The starting design was a 114-residue nanobody modelled against a ChsH2 C-terminal OB-fold domain-containing protein from unclassified Peptococcaceae. All structures and binding outcomes here were computed, and none was tested by experiment.

Target: MECGKKTVPLREELWTASGDQAGLIGSGCTLCGEIFFPKKKSAFCPHCQHEGLQDATLGSRGRITTFTMVHQQPAGGFYKGPVPYAYGVVQLPDGVNVETLFTGCRPDEIRTGLEARLAIEKLYEEDDGTEVLTYKFVPTV

Starting nanobody: QVQLQESGGGLVQAGGSLRLSCAASGSSISLGWVGWYRQAPGKQREFVAISFLILEKYAGSVKGRFTISRDNAKNTVYLQMNSLEPEDTAVYYCNVQRADTEYWGQGTQVTVSA

Backbone model:
Amino acid sequence: MECGKKTVPLREELWTASGDQAGLIGSGCTLCGEIFFPKKKSAFCPHCQHEGLQDATLGSRGRITTFTMVHQQPAGGFYKGPVPYAYGVVQLPDGVNVETLFTGCRPDEIRTGLEARLAIEKLYEEDDGTEVLTYKFVPTV
Amino acid sequence: QVQLQESGGGLVQAGGSLRLSCAASGSSISLGWVGWYRQAPGKQREFVAISFLILEKYAGSVKGRFTISRDNAKNTVYLQMNSLEPEDTAVYYCNVQRADTEYWGQGTQVTVSA
């Protein structure tokens, strides 16, 4: 018998809860225009120190600028996905760089320059079976 | 090739604080799994903290007292240790996993006196 599992995000306020297309949540400075991910807790801009840092929705698509293939499970036991896997950086149109896992394709299909879209997937399970979700990106292959 | 050098250990009274540093050379740590482990005399090495992307996870015995962080511009991993207790006495090791290679530092001694 299968039971439904409780799911929780890795961290609150990482992505929008929208049902039609999730987007990442970051911060933008009203003075210098710099964009940051994840959202900052302080209202002070890390770049120019202006007290005008506000929430910004960053969207859900970007381009892969770098990636790395990994064939070993990491220490600590919290990554339970398949090996090999890939992680790297997606640059969003806003100019912000997002470090991410990749999913939804074979790791050998990943290339720099590919477009990738946001996906929300399990990262690991807690001891009580609760699934912890995170953002990942799906390359367009 | 990544090389790791820990620093910041030493002798501290119970209730005190220390900040450990792990300077990496060779390759950037910004996209790796980074962590701290410790080994007390006569015991097996145990997990303390790990960081990957935005993930931070801690051993139960240090949660709320220790904070892992990294400064990618300095290629350095930190462990802020607050409210130290004698049971925290150990050699602390920095660990980085880049791609399929795992790297360990030489360790830094932390001694917490009553």

Numbering runs sequentially along each chain, not by an antibody scheme. In CDR1, L31 lay against target strand residues Y87, V89 and E99, and W33 against target P74, F78 and Y79. CDR2 supplied a hydrophobic stretch, F52 to L55, that reached from target Y87 and L101 to the loop carrying L10 and R11. In CDR3, D100 hydrogen-bonded to target H71 and Q72. Each candidate was compared with the template, the best design up to that point.

## Candidate 1

I50D/L53I/L55R was predicted to bind far worse. No reliable pose emerged, so the new contacts could not be read. Binder I50 and L55 had both rested on target F78, and placing charges against that aromatic ring may have been costly.

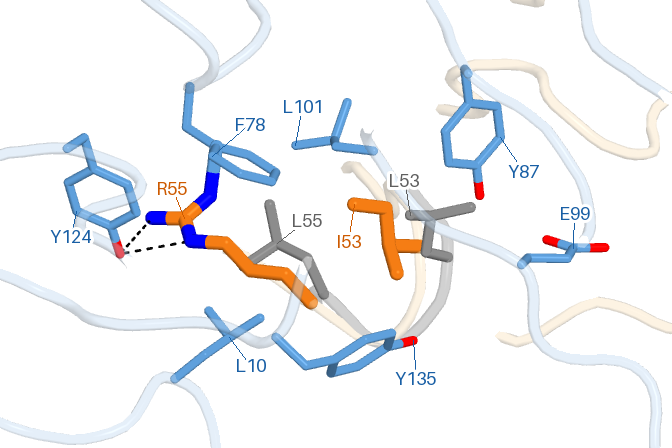
L55R and L53I near target L10, F78 and E99, with old side chains gray, new ones orange and target residues blue. The close-ups each come from a single predicted structure, whose polar contacts are dashed; the description keeps to bonds found in a majority of the models.

## Candidate 2

S30R/I54L was predicted to improve binding and became the template. Serine had only grazed target E99, whereas the long, positive arginine formed a salt bridge with it. Binder L54 kept the backbone hydrogen bond to target R11 and traded target L10 for F37. Nearby, binder E56 gained a salt bridge to target R11, and binder L55 reached target Y124.

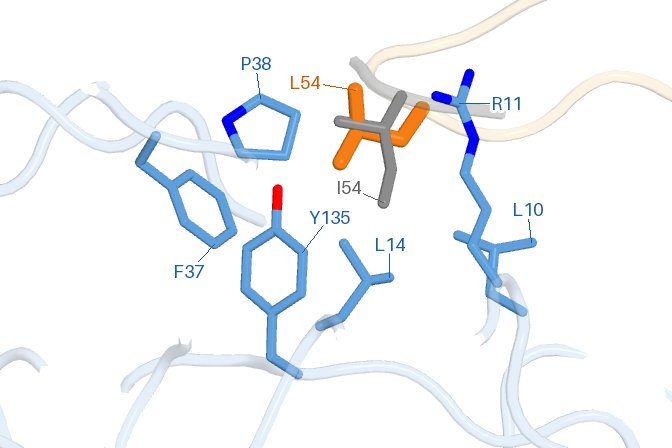
I54L among target L10, R11, L14, F37, P38 and Y135.

## Candidate 3

With R30S/L53V/L55G, predicted binding was weaker. The salt bridges to target E99 and R11 both disappeared. Valine shifted from target E99 and T100 to Y87 and Y135, while glycine had no side chain to cover target L10, F78, L123 and Y124. Any of these changes could have contributed.

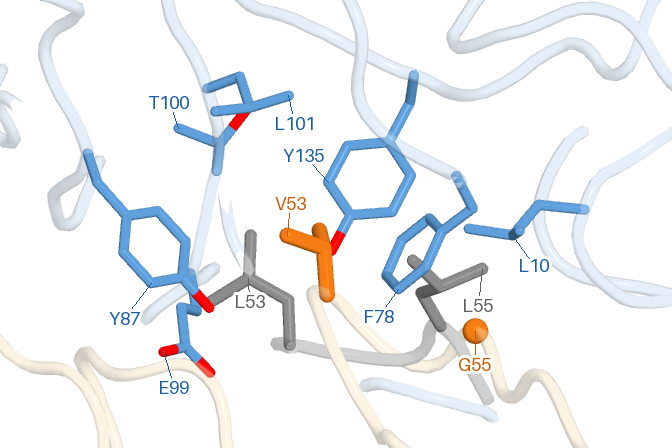
L53V and L55G near target L10, F78, Y87, E99 and Y135.

## Candidate 4

A99G was predicted to stabilize the complex and was carried forward. The CDR3 alanine had only brushed target T68, M69, V70 and Y87, while glycine made a backbone hydrogen bond to Y87. Losing the methyl group may have let the loop settle more comfortably against these strands.

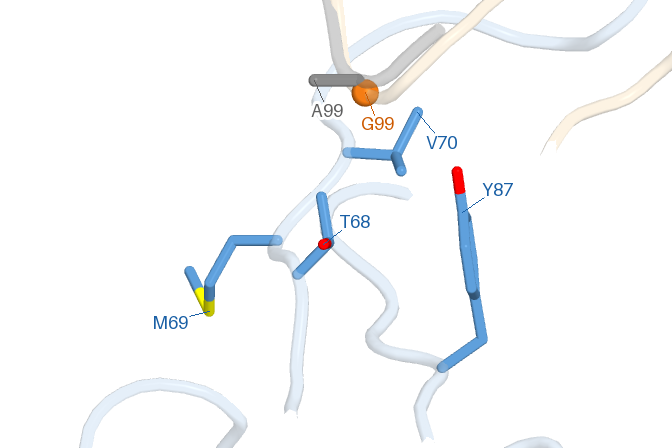
A99G beside target T68, M69, V70 and Y87.

## Candidate 5

L31W was inferior by the score. Tryptophan kept leucine's backbone hydrogen bond to target Y87 and its packing on Y87, V89 and E99, so the larger ring found no new partner. Binder W33 gained target Y79 and framework F47 lost target G76, but the contacts did not clearly explain the decline.

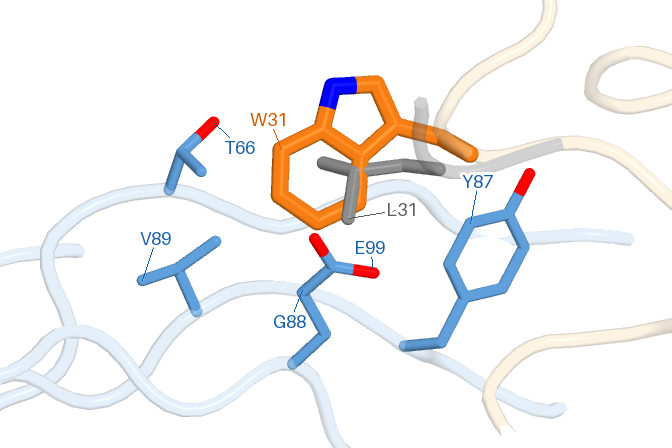
L31W beside target T66, Y87, G88, V89 and E99.

## Candidate 6

L31W/K57R was predicted to impair binding. In CDR2, arginine preserved lysine's salt bridge to target E126 and added a hydrogen bond to target Y124. However, framework Y37 and F47 lost target A75 and G76. Whatever arginine offered, it did not rescue a design carrying W31.

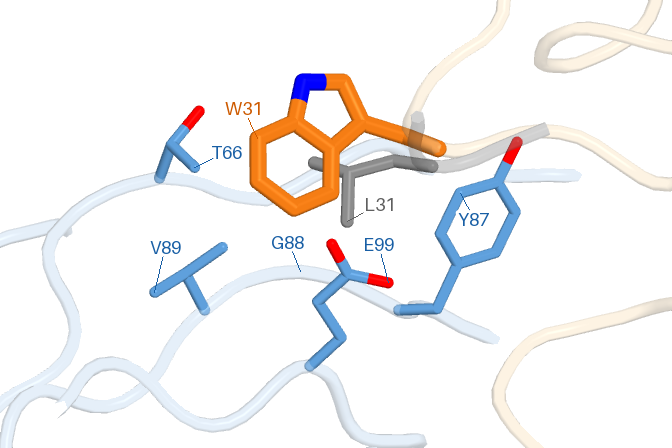
L31W with target Y87, V89 and E99.

## Candidate 7

Predicted binding was much weaker for L31Y/L54Y/D100F. The tyrosines at binder positions 31 and 54 lost the backbone hydrogen bonds to target Y87 and R11, respectively. Binder F100 still touched target H71, but its nonpolar ring could not replace aspartate's hydrogen bonds. Together, the three aromatics had removed polar anchors from all three CDRs.

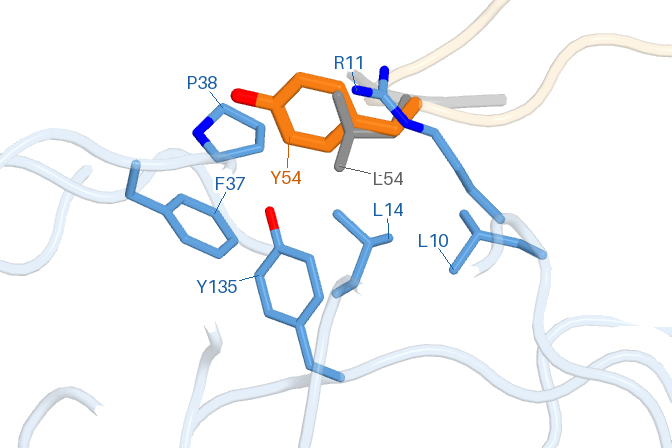
L54Y among target R11, L14, F37, P38 and Y135.

## Candidate 8

E56Q/K57Y/D100T was predicted to destabilize the complex severely. Neutralizing binder positions 56 and 57 removed the salt bridges to target R11 and E126, and threonine touched target H71 without hydrogen-bonding. The backbone bonds from binder L54 and G99 also vanished. Tyrosine's added packing on target G76 was apparently little compensation.

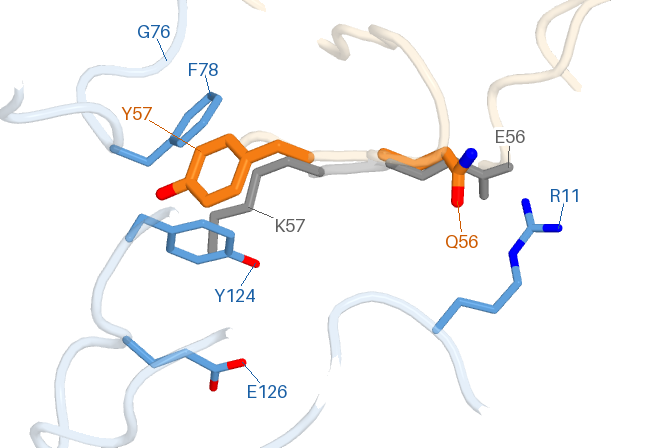
K57Y and E56Q near target R11, G76, F78, Y124 and E126.

## Candidate 9

F52Y was predicted to bind far worse. The CDR2 ring still lay on target Y87 and L101, but binder E56 lost its salt bridge to target R11. One plausible reading is that the hydroxyl fitted poorly in this hydrophobic spot and disturbed the loop.

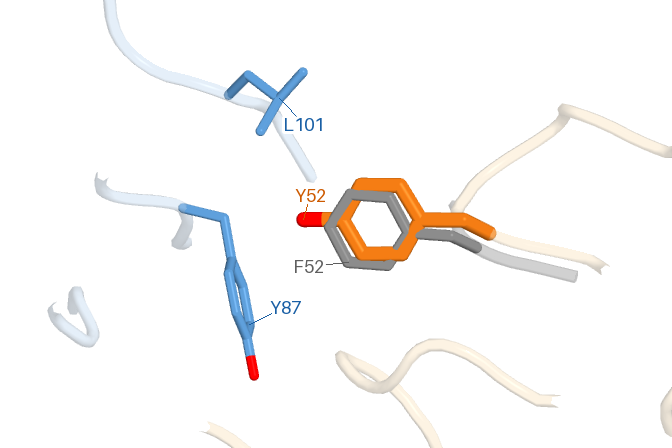
F52Y against target Y87 and L101.

## Candidate 10

G99T weakened predicted binding. Threonine only skimmed target T68, M69 and Y87, and the backbone hydrogen bond to Y87 was gone. Binder L31 also lost target V89. A branched side chain probably suited this part of CDR3 less well than glycine.

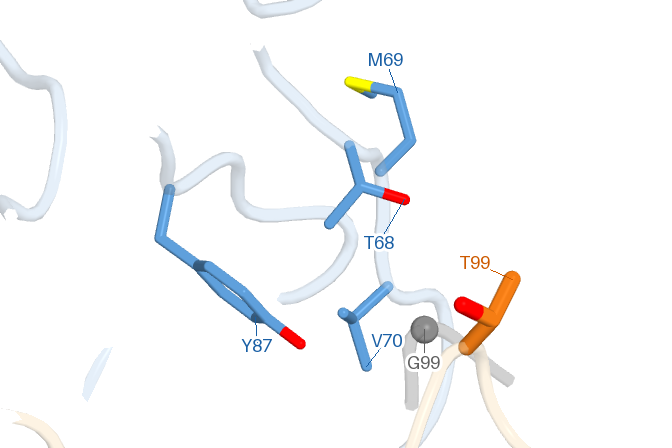
G99T beside target T68, M69, V70 and Y87.

## Candidate 11

L54V/L55M/R98K was inferior by the score. The shorter valine retained only target Y135, giving up R11, L14, F37 and P38, and binder E56 lost its salt bridge. Methionine kept most of leucine's partners except target Y124, and binder position 98 stayed marginal. The contacts pointed toward valine, although it was not tested alone.

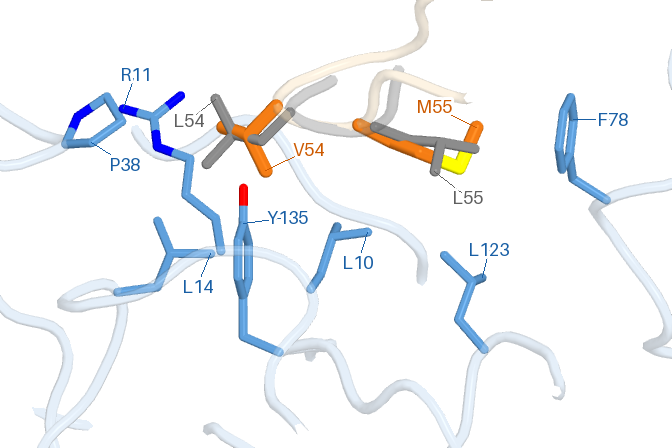
L54V and L55M near target L10, R11, L14, P38 and Y135.

## Candidate 12

G32A left predicted binding about the same, and the template was retained. The CDR1 glycine had scarcely met target Y87, and alanine made no lasting contact, consistent with a position at the edge of the interface.

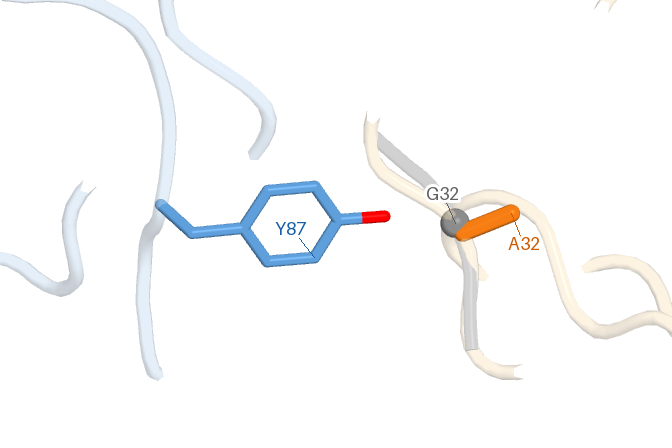
G32A near target Y87.

## Candidate 13

L54I was predicted to impair binding. Isoleucine kept the backbone hydrogen bond to target R11 but exchanged packing on R11 and F37 for L10. Binder L55 lost target Y124, and binder E56 lost its salt bridge. This reversal isolated one half of candidate 2 and suggested that leucine's branching, farther from the backbone, positioned CDR2 better.

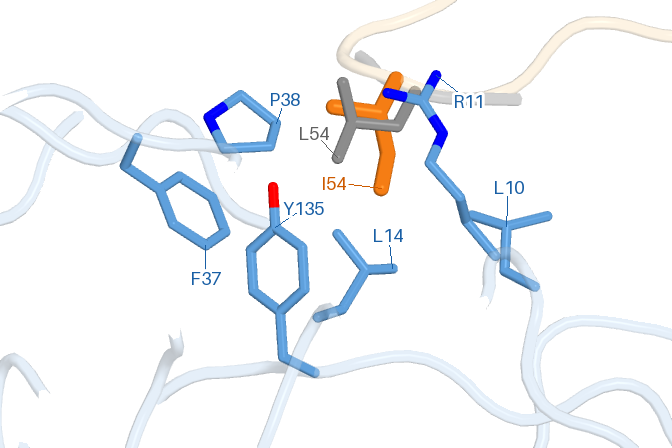
L54I among target L10, R11, L14, F37, P38 and Y135.

## Candidate 14

G32A/V34L/Q97L was predicted to bind better and became the template. In CDR3, leucine kept glutamine's contact with target Q72 and added the nonpolar ring of P74. Binder A32 stayed peripheral, and binder L34 made no steady contact. Elsewhere, binder W33 gained target Y79, and framework Y37 hydrogen-bonded to the backbone of target A75. Since G32A alone had been neutral, the gain probably involved Q97L, V34L or the combination.

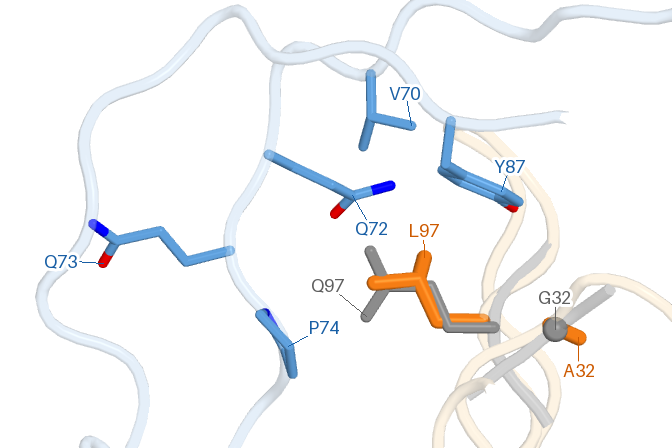
Q97L and G32A near target Q72, P74 and Y87.

## Candidate 15

L31Y/A32Y/L54E was far inferior by the score. Binder Y31 lost its backbone hydrogen bond and packing with target Y87, which binder Y32 now touched instead. Glutamate formed a salt bridge with target R11 but lost the backbone bond to it and the contact with target F37. A charge among target L14, P38 and Y135 may have cost more than the bridge returned.

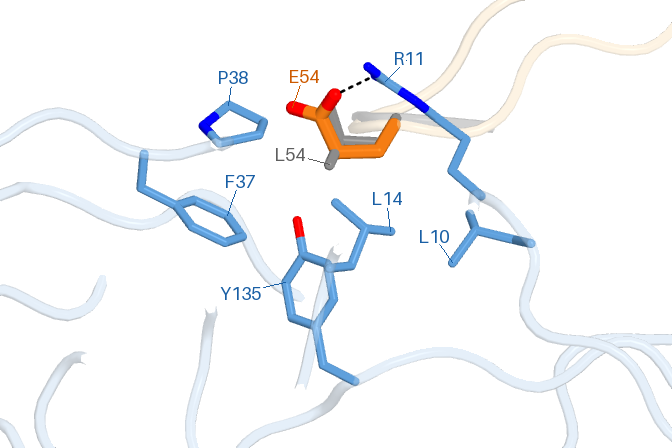
L54E among target R11, L14, F37, P38 and Y135.

## Candidate 16

G99A was predicted to destabilize the complex. This time alanine kept the backbone hydrogen bond to target Y87, but neighbouring binder D100 lost its backbone bond to target Q72. Glycine's advantage over both alanine and threonine therefore seemed to lie in the fit of the whole loop more than in a single bond.

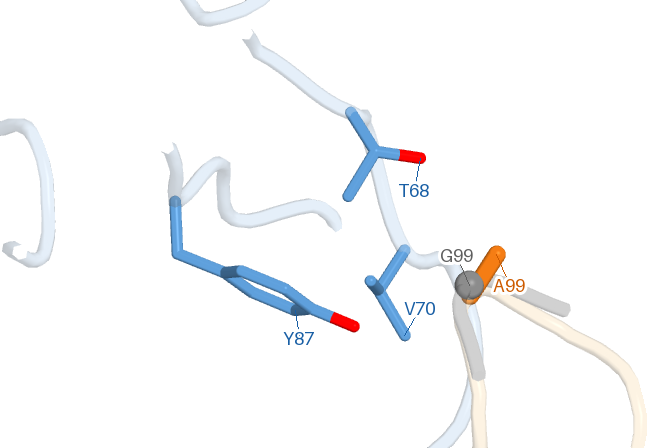
G99A beside target T68, V70 and Y87.

## The resulting design

Candidate 14 was the best overall and was predicted to bind far better than the start, with a confidently modelled interface. It carried S30R/G32A/V34L/I54L/Q97L/A99G.

Final nanobody: QVQLQESGGGLVQAGGSLRLSCAASGSSIRLAWLGWYRQAPGKQREFVAISFLLLEKYAGSVKGRFTISRDNAKNTVYLQMNSLEPEDTAVYYCNVLRGDTEYWGQGTQVTVSA

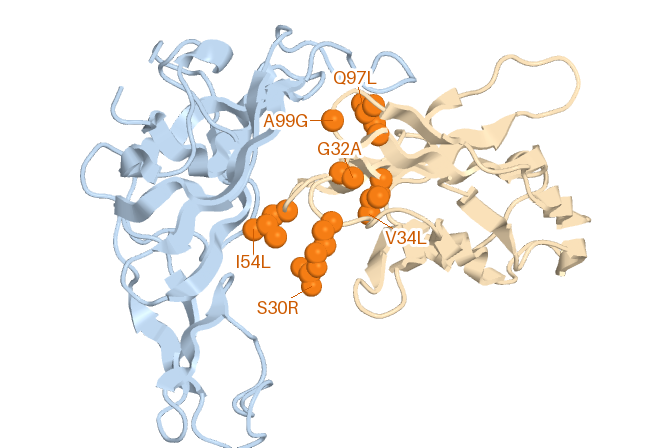
The final complex, with the target pale blue, the binder pale orange and side chains that differ from the start as orange spheres.

## What this target wants

The predictions favor a hydrophobic core of closely matched shape. On the binder, that means L31 against target Y87 and V89, F52 on target Y87 and L101, and L54 among target L14, F37, P38 and Y135. Binder W33 and I50 cover target F78, while binder L55 covers target L10, L123 and Y124. Leucine at binder position 97 suits target P74, though it improved the prediction only alongside other mutations.

Around this core, the models favor complementary polar groups: binder R30 facing target E99, binder E56 facing target R11, and binder D100 hydrogen-bonding to target H71 and Q72. Backbone hydrogen bonds from binder positions 31, 54 and 99 add anchors, and position 99 does best as glycine.

The clearest things to avoid, each predicted to hurt on its own, are tryptophan at binder position 31, tyrosine at 52, isoleucine at 54, and alanine or threonine at 99. Combined mutations also argue, less directly, against putting charges into the hydrophobic CDR2 positions or removing those at 56, 57 and 100.